Engineer: The target is a NIPSNAP family protein from Oscillospiraceae: MYELRIYHINPGKLDLVVQRFEQHTFHIFERLGIQVVDFWVDCSGDDTLYYIVKWADKAEMDEKWGLFVDDAEWKAAYADSEKDGETVHTIENHLMERLAGAPQNWA

The starting binder is an antibody Fv, numbered sequentially along each chain: VH: EVQLVQSGRGLVRPGGSLRLSCAASGFTFRTSPMSWVRQGPGMGLEWVSTIYNNGGSTYYVDSVKGRFTISRDNSKDTLFLHMTSLRAEDTAVYYCAKVTNYEAQRYTLDSWGQGTLVTVSS VL: DIVMTQSPSTLSASVGDRVTITCRASQSLFIFLAWYQQKPGKAPKLLMYKASYLHTGVPSRFSGSGSGTEFTLTISSLQTDDFATYYCQKIVGTPWTFGPGTKVEIK

Here is the predicted structure of the unmutated complex.
């Protein structure tokens, strides 16, 4: 099971969110065993971050997101990143399955 | 303008069934999670159920698990709550609501329907 | 399960008064608490999210503060439109539990 996550970021806050990911979120995902496929930013210059997470099932997804939002390092980084206003306006997510028989074409 | 227009039946006997609907407009329905919240007579608000934007995950308050089913039809921008084995304590005004997600299921209910009264009595 | 409480359960006040409503959680929510206003016979309206951010269109006389287990909603100068019941909600994940409500009545 896969989850596409789309961060709709407030104007001028993209670099701040990217810095939070680079300095904290990537490491936190690894420490918690949250398996990410990859991360992308929007090519058109919109303040939008994309990433895909691989989940074994709904139970893992719910457990790991719970651990993530309770994480002390994440809480401190999140609070610091928002000291001058809200960074992410909304998050859109989609639960997905791979097409049957689709090859895995990247690593 | 976000609008959530509710319909459904209002009166049911104990043990009966009822299906509530909520028609959405003014936003991209298929990308927003949706919730049901109820309020008993003279009571506070109780979260009942939430559904992911594609229906891939559903959540229920313990008191309705196994009796209520939340569903959505993204082709018709409509949310549903199918209620079975109804009890007197299910008597309430039922609100549908649009969810805004801030991070990892941190959900607020930023737009609400007008409410549908469901009365369960003999 | 996280237990939500509110105090006071009922508050009598006059137009122009400063009103403070408290919400408490049995476990830390960090900043993930929302406030709603409900008038009799009407659907609730979102007032505040993430403890301190005003929802669009909410008058600036409303403010929120707190983190962890204790949160406050303040109305700096009560208006006739503000006589209503106020609910907090934990928004850290399932279940998305509401507090029991605080009714603000005209004195």
């Amino acid at each position: 099971m896969y989850e596409l996550r789309i961060y709709h970021i407030n104007p001028g806050k993209l670099d701040l969110v990217v810095q939070r990911f680079e300095q904290h979120t990537f490491h936190i995902f690894e420490r918690l065993g949250i398996q990410v496929v990859d991360f992308w930013v929007d090519c058109s210059g919109d303040d939008t971050l994309y990433y895909i997470v691989k989940w074994a099932d709904k139970a893992e997804m719910d457990e790991k997101w719970g651990l993530f939002v309770d994480d002390a390092e994440w809480k401190a980084a999140y609070a610091d990143s928002e000291k001058d206003g809200e960074t992410v306006h909304t998050i859109e997510n989609h639960l997905m399955e791979r097409l049957a028989g689709a090859p895995q074409n990247w690593a | 303008e976000v609008q959530l227009v509710q319909s459904g039946r209002g009166l049911v006997r104990p043990g009966g069934s009822l299906r509530l609907s909520c028609a959405a407009s003014g936003f991209t329905f298929r990308t927003s999670p949706m919730s049901w919240v109820r309020q008993g007579p003279g009571m506070g608000l109780e979260w009942v159920s939430t559904i992911y934007n594609n229906g891939g995950s559903t959540y229920y308050v313990d008191s309705v698990k196994g009796r209520f089913t939340i569903s959505r039809d993204n082709s018709k921008d409509t949310l549903f709550l199918h209620m079975t084995s109804l009890r007197a304590e299910d008597t309430a005004v039922y609100y549908c609501a649009k969810v805004t997600n801030y991070e990892a299921q941190r959900y607020t209910l930023d737009s609400w329907g007008q409410g549908t009264l469901v009365t369960v009595s003999s | 399960d996280i237990v939500m409480t509110q105090s006071p359960s009922t508050l009598s006040a006059s137009v122009g008064d400063r009103v403070t409503i408290t919400c408490r959680a049995s476990q830390s929510l960090f900043i993930f608490l929302a406030w709603y206003q409900q008038k009799p016979g009407k659907a609730p309206k979102l007032l505040m999210y993430k403890a301190s951010y005003l929802h669009t269109g909410v008058p600036s006389r409303f403010s929120g503060s707190g983190s962890g287990t204790e949160f406050t909603l303040t109305i700096s100068s009560l208006q006739t439109d503000d006589f209503a019941t106020y609910y907090c909600q934990k928004i850290v994940g399932t279940p998305w539990t509401f507090g029991p409500g605080t009714k603000v009545e005209i004195k």

Where does it sit?

Analyst: The heavy chain meets a target strand from Ile91 to Leu95 and a helical surface bearing Lys58, Asp62 and Trp65, while CDR-H3 reaches target Arg5 and Tyr7. The light chain covers target Trp74, Tyr78, Glu82 and the loop residue Glu86. All structures and binding effects here are computed predictions, not measurements.

Engineer: What does heavy Y102P/light Y53N do?

Analyst: It ranks far lower than the start. Heavy Tyr102 grazes target Glu86, His89 and Ile91, while light Tyr53 hydrogen-bonds to Glu82 and rests against Glu86. The mutant cannot be placed reliably, so its contacts are unknown. Proline may distort CDR-H3, and asparagine may be too short to replace the light-chain ring.

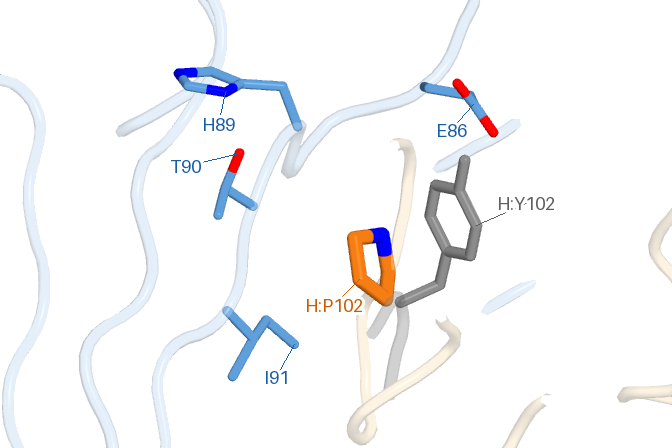
Heavy Y102P is shown with the old side chain gray, the new one orange, and target Glu86, His89, Thr90 and Ile91 blue. Each close-up shows one of several predicted models, with close polar atoms joined by dashes; only those that persist from model to model count as bonds in the text.

Engineer: How about heavy Y59F with light Y49R/Y53M?

Analyst: The modelled interface deteriorates sharply. Without its hydroxyl, heavy Phe59 loses the hydrogen bond and most packing with target Asp62. Light Arg49 trades a hydrogen bond and packing for a salt bridge to target Glu86, while light Met53 stays against Glu86 but cannot donate the bond to Glu82. The new charge pair apparently cannot replace what the tyrosines supply together.

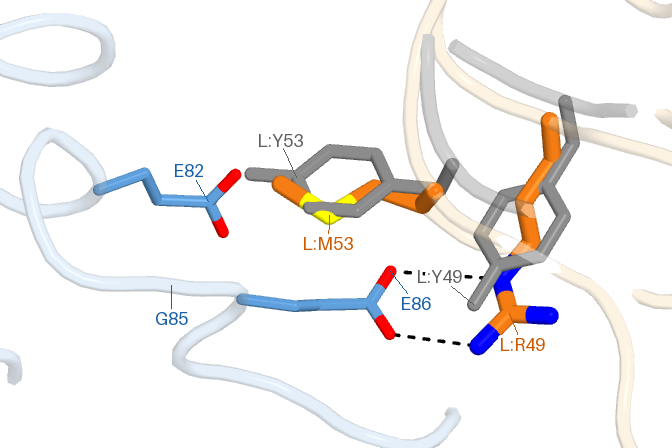
Light Y49R/Y53M is shown beside target Glu82, Gly85 and Glu86.

Engineer: And heavy T31N?

Analyst: It scores about level with the start and is not kept. This CDR-H1 position retains its packing against target Glu92 and adds a hydrogen bond to it. That bond may only repay the cost of displacing water.

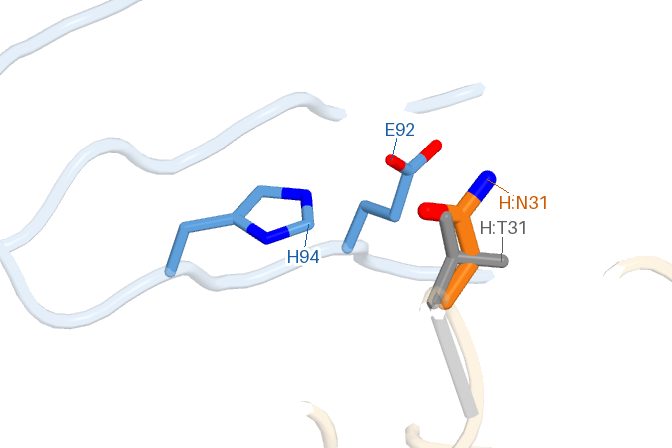
Heavy T31N is shown near target Glu92 and His94.

Engineer: What happens with heavy G56E?

Analyst: Predicted binding is essentially unchanged, so glycine stays. In CDR-H2, glycine only brushes target Leu95, whereas glutamate lies against it. A charged side chain may gain little from a hydrophobic neighbor.

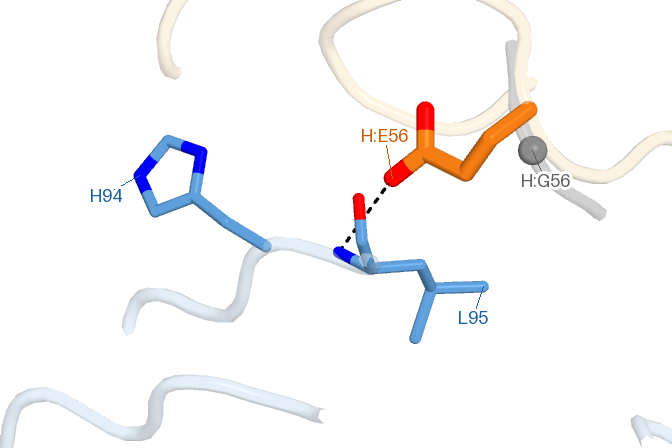
Heavy G56E appears with target His94 and Leu95.

Engineer: What about heavy Y52E/Q105K with light Y49M?

Analyst: This mutant ranks about the same, leaving the start as the best design so far. Heavy Glu52 exchanges packing against target Met61 and Leu95 for a salt bridge to Lys58. Heavy Lys105 turns a hydrogen bond with target Asp62 into a salt bridge, and light Met49 largely lets go of Glu86. Nearby, heavy Asn54 gains packing while heavy Asn53 loses its bond to target His94. Gains and losses plausibly cancel.

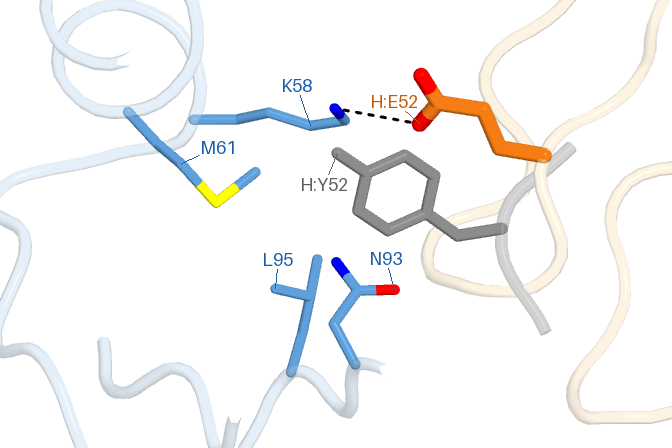
Heavy Y52E is drawn with target Lys58, Met61, Asn93 and Leu95.

Engineer: How does heavy N54D/T100I fare?

Analyst: The modelled interface improves, making this the best design so far. Heavy Asp54 rests against target Leu95, where asparagine bonded to the backbone. In CDR-H3, Ile100 fits against target Thr90, which threonine hardly reached. Light Phe30 also gains contact with target Ala79, though heavy Ser57 and Tyr59 lose packing. The larger isoleucine may fill a gap, but neither change is isolated.

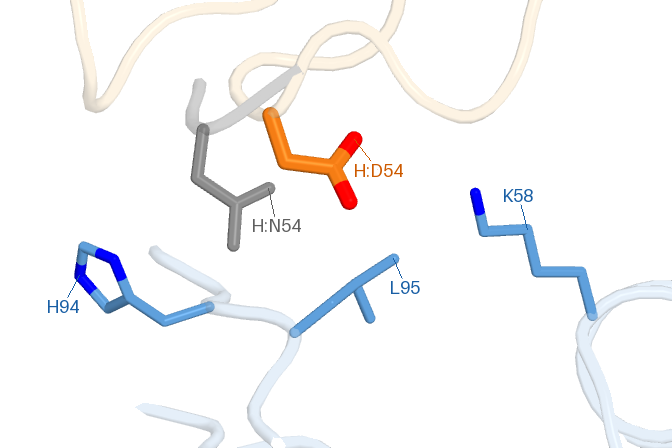
Heavy N54D is shown beside target Lys58, His94 and Leu95.

Engineer: From there, what does heavy D54R do?

Analyst: It is predicted to weaken binding, so Asp54 stays. Arginine gives up the packing against target Leu95 and only skims His94. A long, positive side chain may be a poor match for a spot near target Lys58.

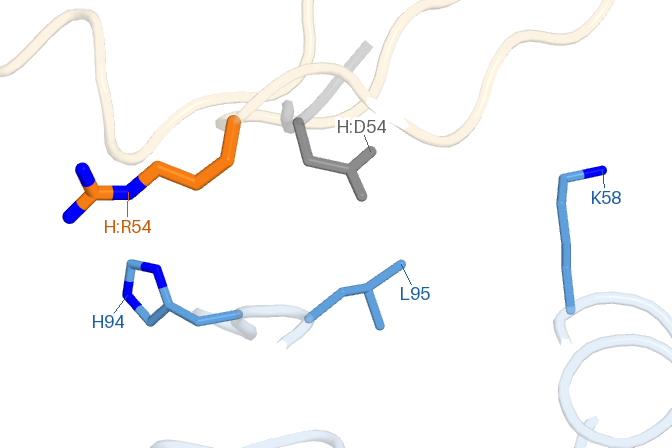
Heavy D54R is shown beside target Lys58, His94 and Leu95.

Engineer: And heavy Y52F?

Analyst: It scores above the best design so far and is carried forward. In this background, the CDR-H2 tyrosine contacts target Met61 and Leu95 and hydrogen-bonds to Asn93. Phenylalanine instead lies against Asn93 and Leu95, and heavy Tyr59 loses its bond to target Asp62. Removing the hydroxyl may let the ring settle more comfortably, though the contacts alone do not explain the gain.

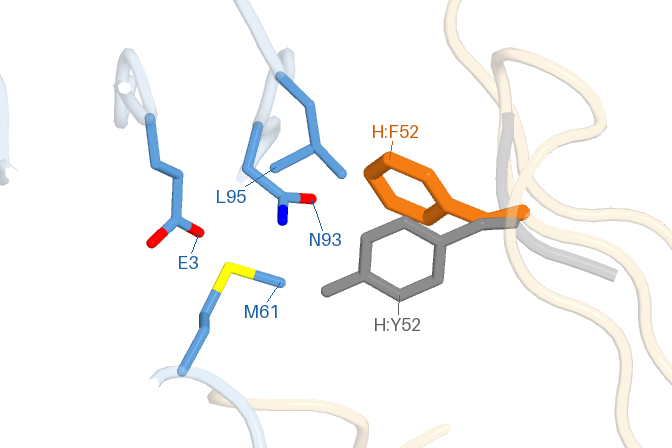
Heavy Y52F appears with target Glu3, Met61, Asn93 and Leu95.

Engineer: What does heavy T31N do in this background?

Analyst: It is computed to be neutral again, and threonine remains. Both side chains contact target Glu92 and His94. Asparagine adds a hydrogen bond to Glu92, and light Lys50 gains one to the backbone of target Val88. Extra hydrogen bonds need not raise a design's rank.

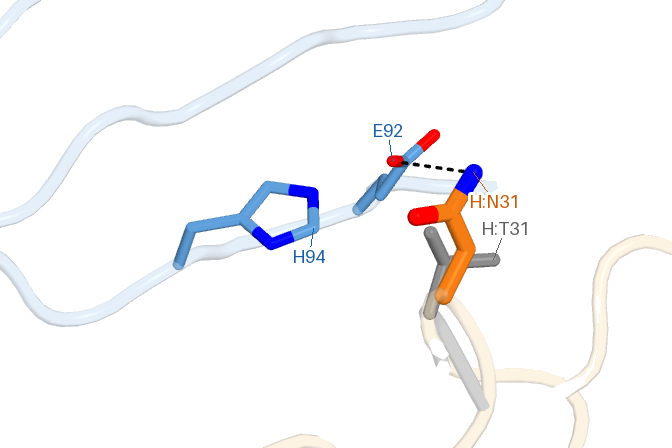
Heavy T31N is drawn with target Glu92 and His94.

Engineer: How about heavy E103L?

Analyst: The change is computed to be unfavorable and is dropped. In CDR-H3, Glu103 forms a salt bridge with target Arg5, hydrogen-bonds to Tyr7 and leans on Trp74. Leucine contacts target Val69, Trp74 and Ile91 but serves neither polar partner. Despite its hydrophobic surroundings, this spot appears to prefer a carboxylate.

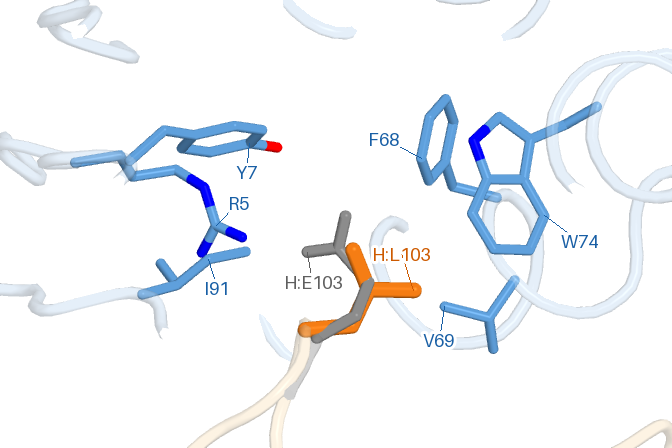
Heavy E103L is shown among target Arg5, Tyr7, Val69, Trp74 and Ile91.

Engineer: What comes of heavy Q105M/light F32Q?

Analyst: It scores far below the best design so far. Beforehand, heavy Gln105 only grazes target Asp62, while light Phe32 sits against Trp74. No dependable arrangement emerges for the mutant. Losing an aromatic partner for that tryptophan is a plausible cause, but the methionine could also contribute.

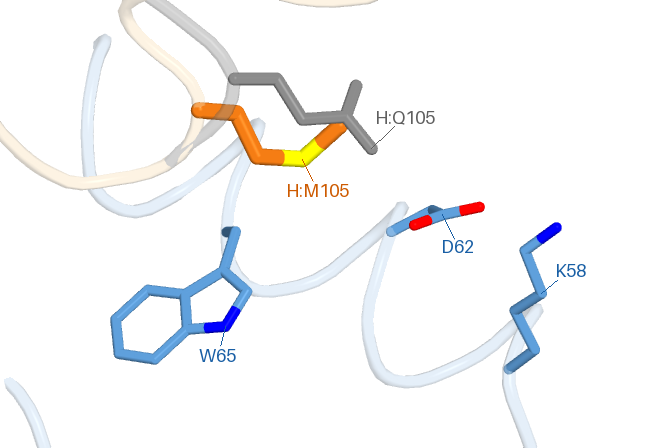
Heavy Q105M appears near target Lys58, Asp62 and Trp65.

Engineer: And heavy F52L/N101G?

Analyst: Predicted binding weakens greatly. Heavy Leu52 keeps contact with target Leu95 but not Asn93. Heavy Gly101 preserves the backbone hydrogen bond with target Ile91 but has no side chain to lay against it. Heavy Asn53 also loses its bond to the Asn93 backbone, and heavy Glu103 its salt bridge to Arg5. Glycine may loosen CDR-H3, although the changes are not separated here.

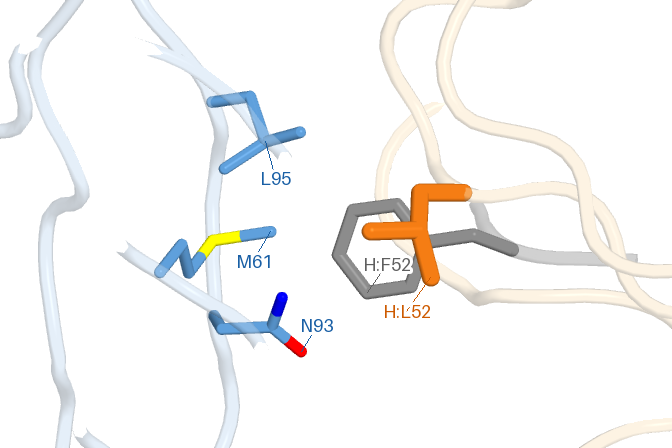
Heavy F52L is drawn with target Met61, Asn93 and Leu95.

Engineer: What about heavy F52L/Y59E?

Analyst: That pair ranks lower and is not kept. Heavy Leu52 again loses target Asn93. Heavy Glu59 replaces tyrosine's hydrogen bond to target Lys58 with a salt bridge, but brings a negative charge close to Asp62. Repulsion there may offset the attraction, on top of any cost from the leucine.

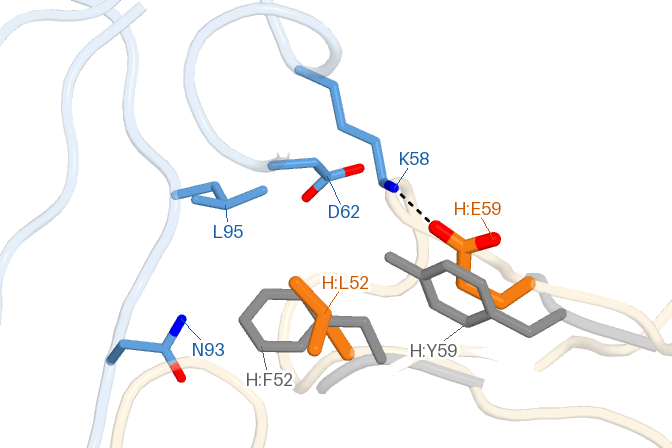
Heavy F52L/Y59E is shown with target Lys58, Asp62, Asn93 and Leu95.

Engineer: How does heavy Y59T/light Y53P compare?

Analyst: The modelled interface deteriorates badly. Heavy Thr59 loses the bond to target Lys58, and light Pro53 loses both the bond to Glu82 and the packing against Glu86. Neither keeps a consistent contact, and heavy Phe52 comes away from target Asn93 and Leu95. Both replacements probably lack tyrosine's reach, and proline may also strain CDR-L2.

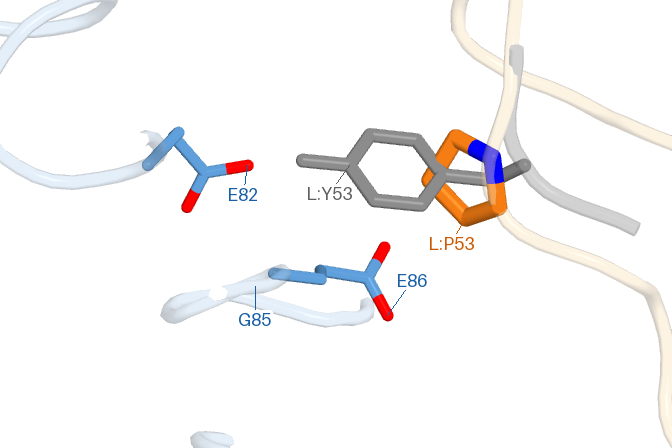
Light Y53P appears beside target Glu82, Gly85 and Glu86.

Engineer: What happens with heavy R106I and light H55Q/W96L?

Analyst: Together they are predicted to strengthen binding, and all are carried forward. Heavy Arg106 lies against target Val69, whereas isoleucine only brushes Val69 and Trp74. Neither light position holds a lasting target contact before or after. Elsewhere, heavy Asp54 gains a salt bridge to target Lys58 and heavy Tyr59 regains its bond and packing with Asp62, while heavy Phe52 loses its packing against Asn93 and Leu95. The benefit may come indirectly from how the loops settle, and no single change can be credited.

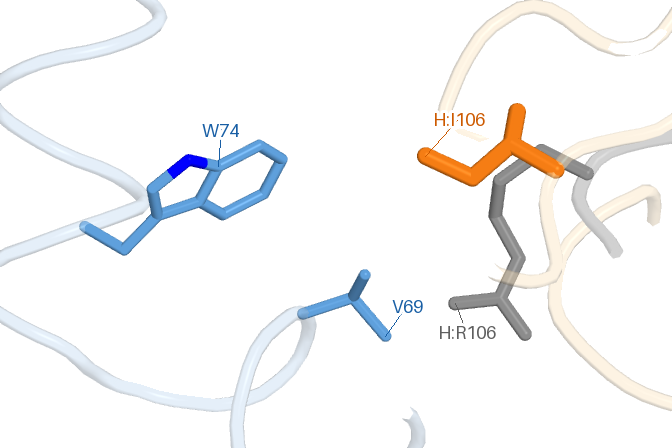
Heavy R106I is shown near target Val69 and Trp74.

Engineer: And heavy I106M with light Y49M/Y53K?

Analyst: This mutant ranks far lower than the best design so far. Heavy Met106 reaches target Tyr78, and heavy Glu103 gains a salt bridge to Arg20. Light Met49 and Lys53 still rest against target Glu86, but the tyrosines' hydrogen bonds to Glu86 and Glu82 vanish, and the lysine forms no salt bridge. This acidic patch seems to reward well-placed hydroxyls more than added positive charge.

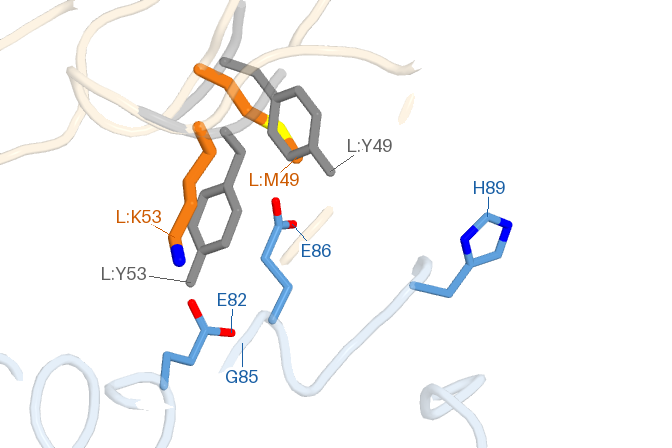
Light Y49M/Y53K is drawn with target Glu82, Gly85, Glu86 and His89.

Engineer: Which design is best overall?

Analyst: The one with heavy Y52F/N54D/T100I/R106I and light H55Q/W96L. It ranks far higher than the start, and its interface is predicted with confidence: VH: EVQLVQSGRGLVRPGGSLRLSCAASGFTFRTSPMSWVRQGPGMGLEWVSTIFNDGGSTYYVDSVKGRFTISRDNSKDTLFLHMTSLRAEDTAVYYCAKVINYEAQIYTLDSWGQGTLVTVSS VL: DIVMTQSPSTLSASVGDRVTITCRASQSLFIFLAWYQQKPGKAPKLLMYKASYLQTGVPSRFSGSGSGTEFTLTISSLQTDDFATYYCQKIVGTPLTFGPGTKVEIK

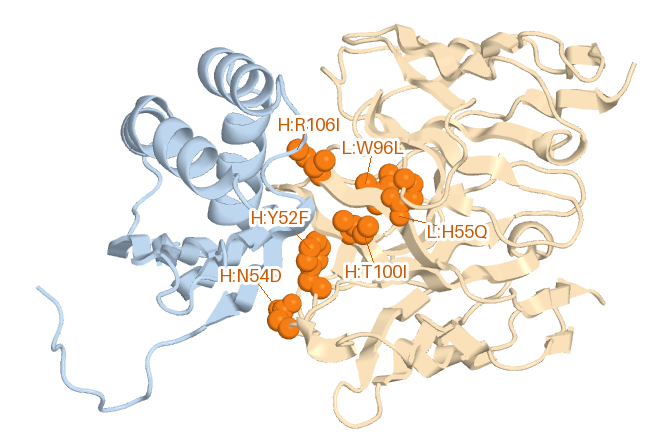
The whole final complex is shown with the target pale blue, the binder pale orange, and side chains that differ from the start as orange spheres.

Engineer: So what does this target want from a binder?

Analyst: In CDR-H3, the predictions favor an acid at heavy 103, facing target Arg5 and Tyr7, with heavy Asn101 pairing backbones with Ile91 and lying against it. In CDR-H2, they favor phenylalanine over tyrosine at heavy 52, aspartate over arginine at heavy 54 near target Lys58, and tyrosine at heavy 59 beside Asp62. Isoleucines at heavy 100 and 106 are supported only as parts of combinations.

On the light chain, they favor aromatic Phe32 against target Trp74 and Tyr78, and Tyr49, Lys50 and Tyr53 around target Glu82 and Glu86. Every mutant replacing light Tyr53 ranks far lower, though always alongside other changes, whereas light Tyr49 is replaced in one neutral combination.

The predictions argue against trading the heavy 103 charge for hydrophobic bulk and, less directly, against putting proline or glycine at the contacting positions tried in CDR-H3 and CDR-L2. They also give no reason to sacrifice a well-seated tyrosine for a new salt bridge, since no mutant making that exchange ranks higher.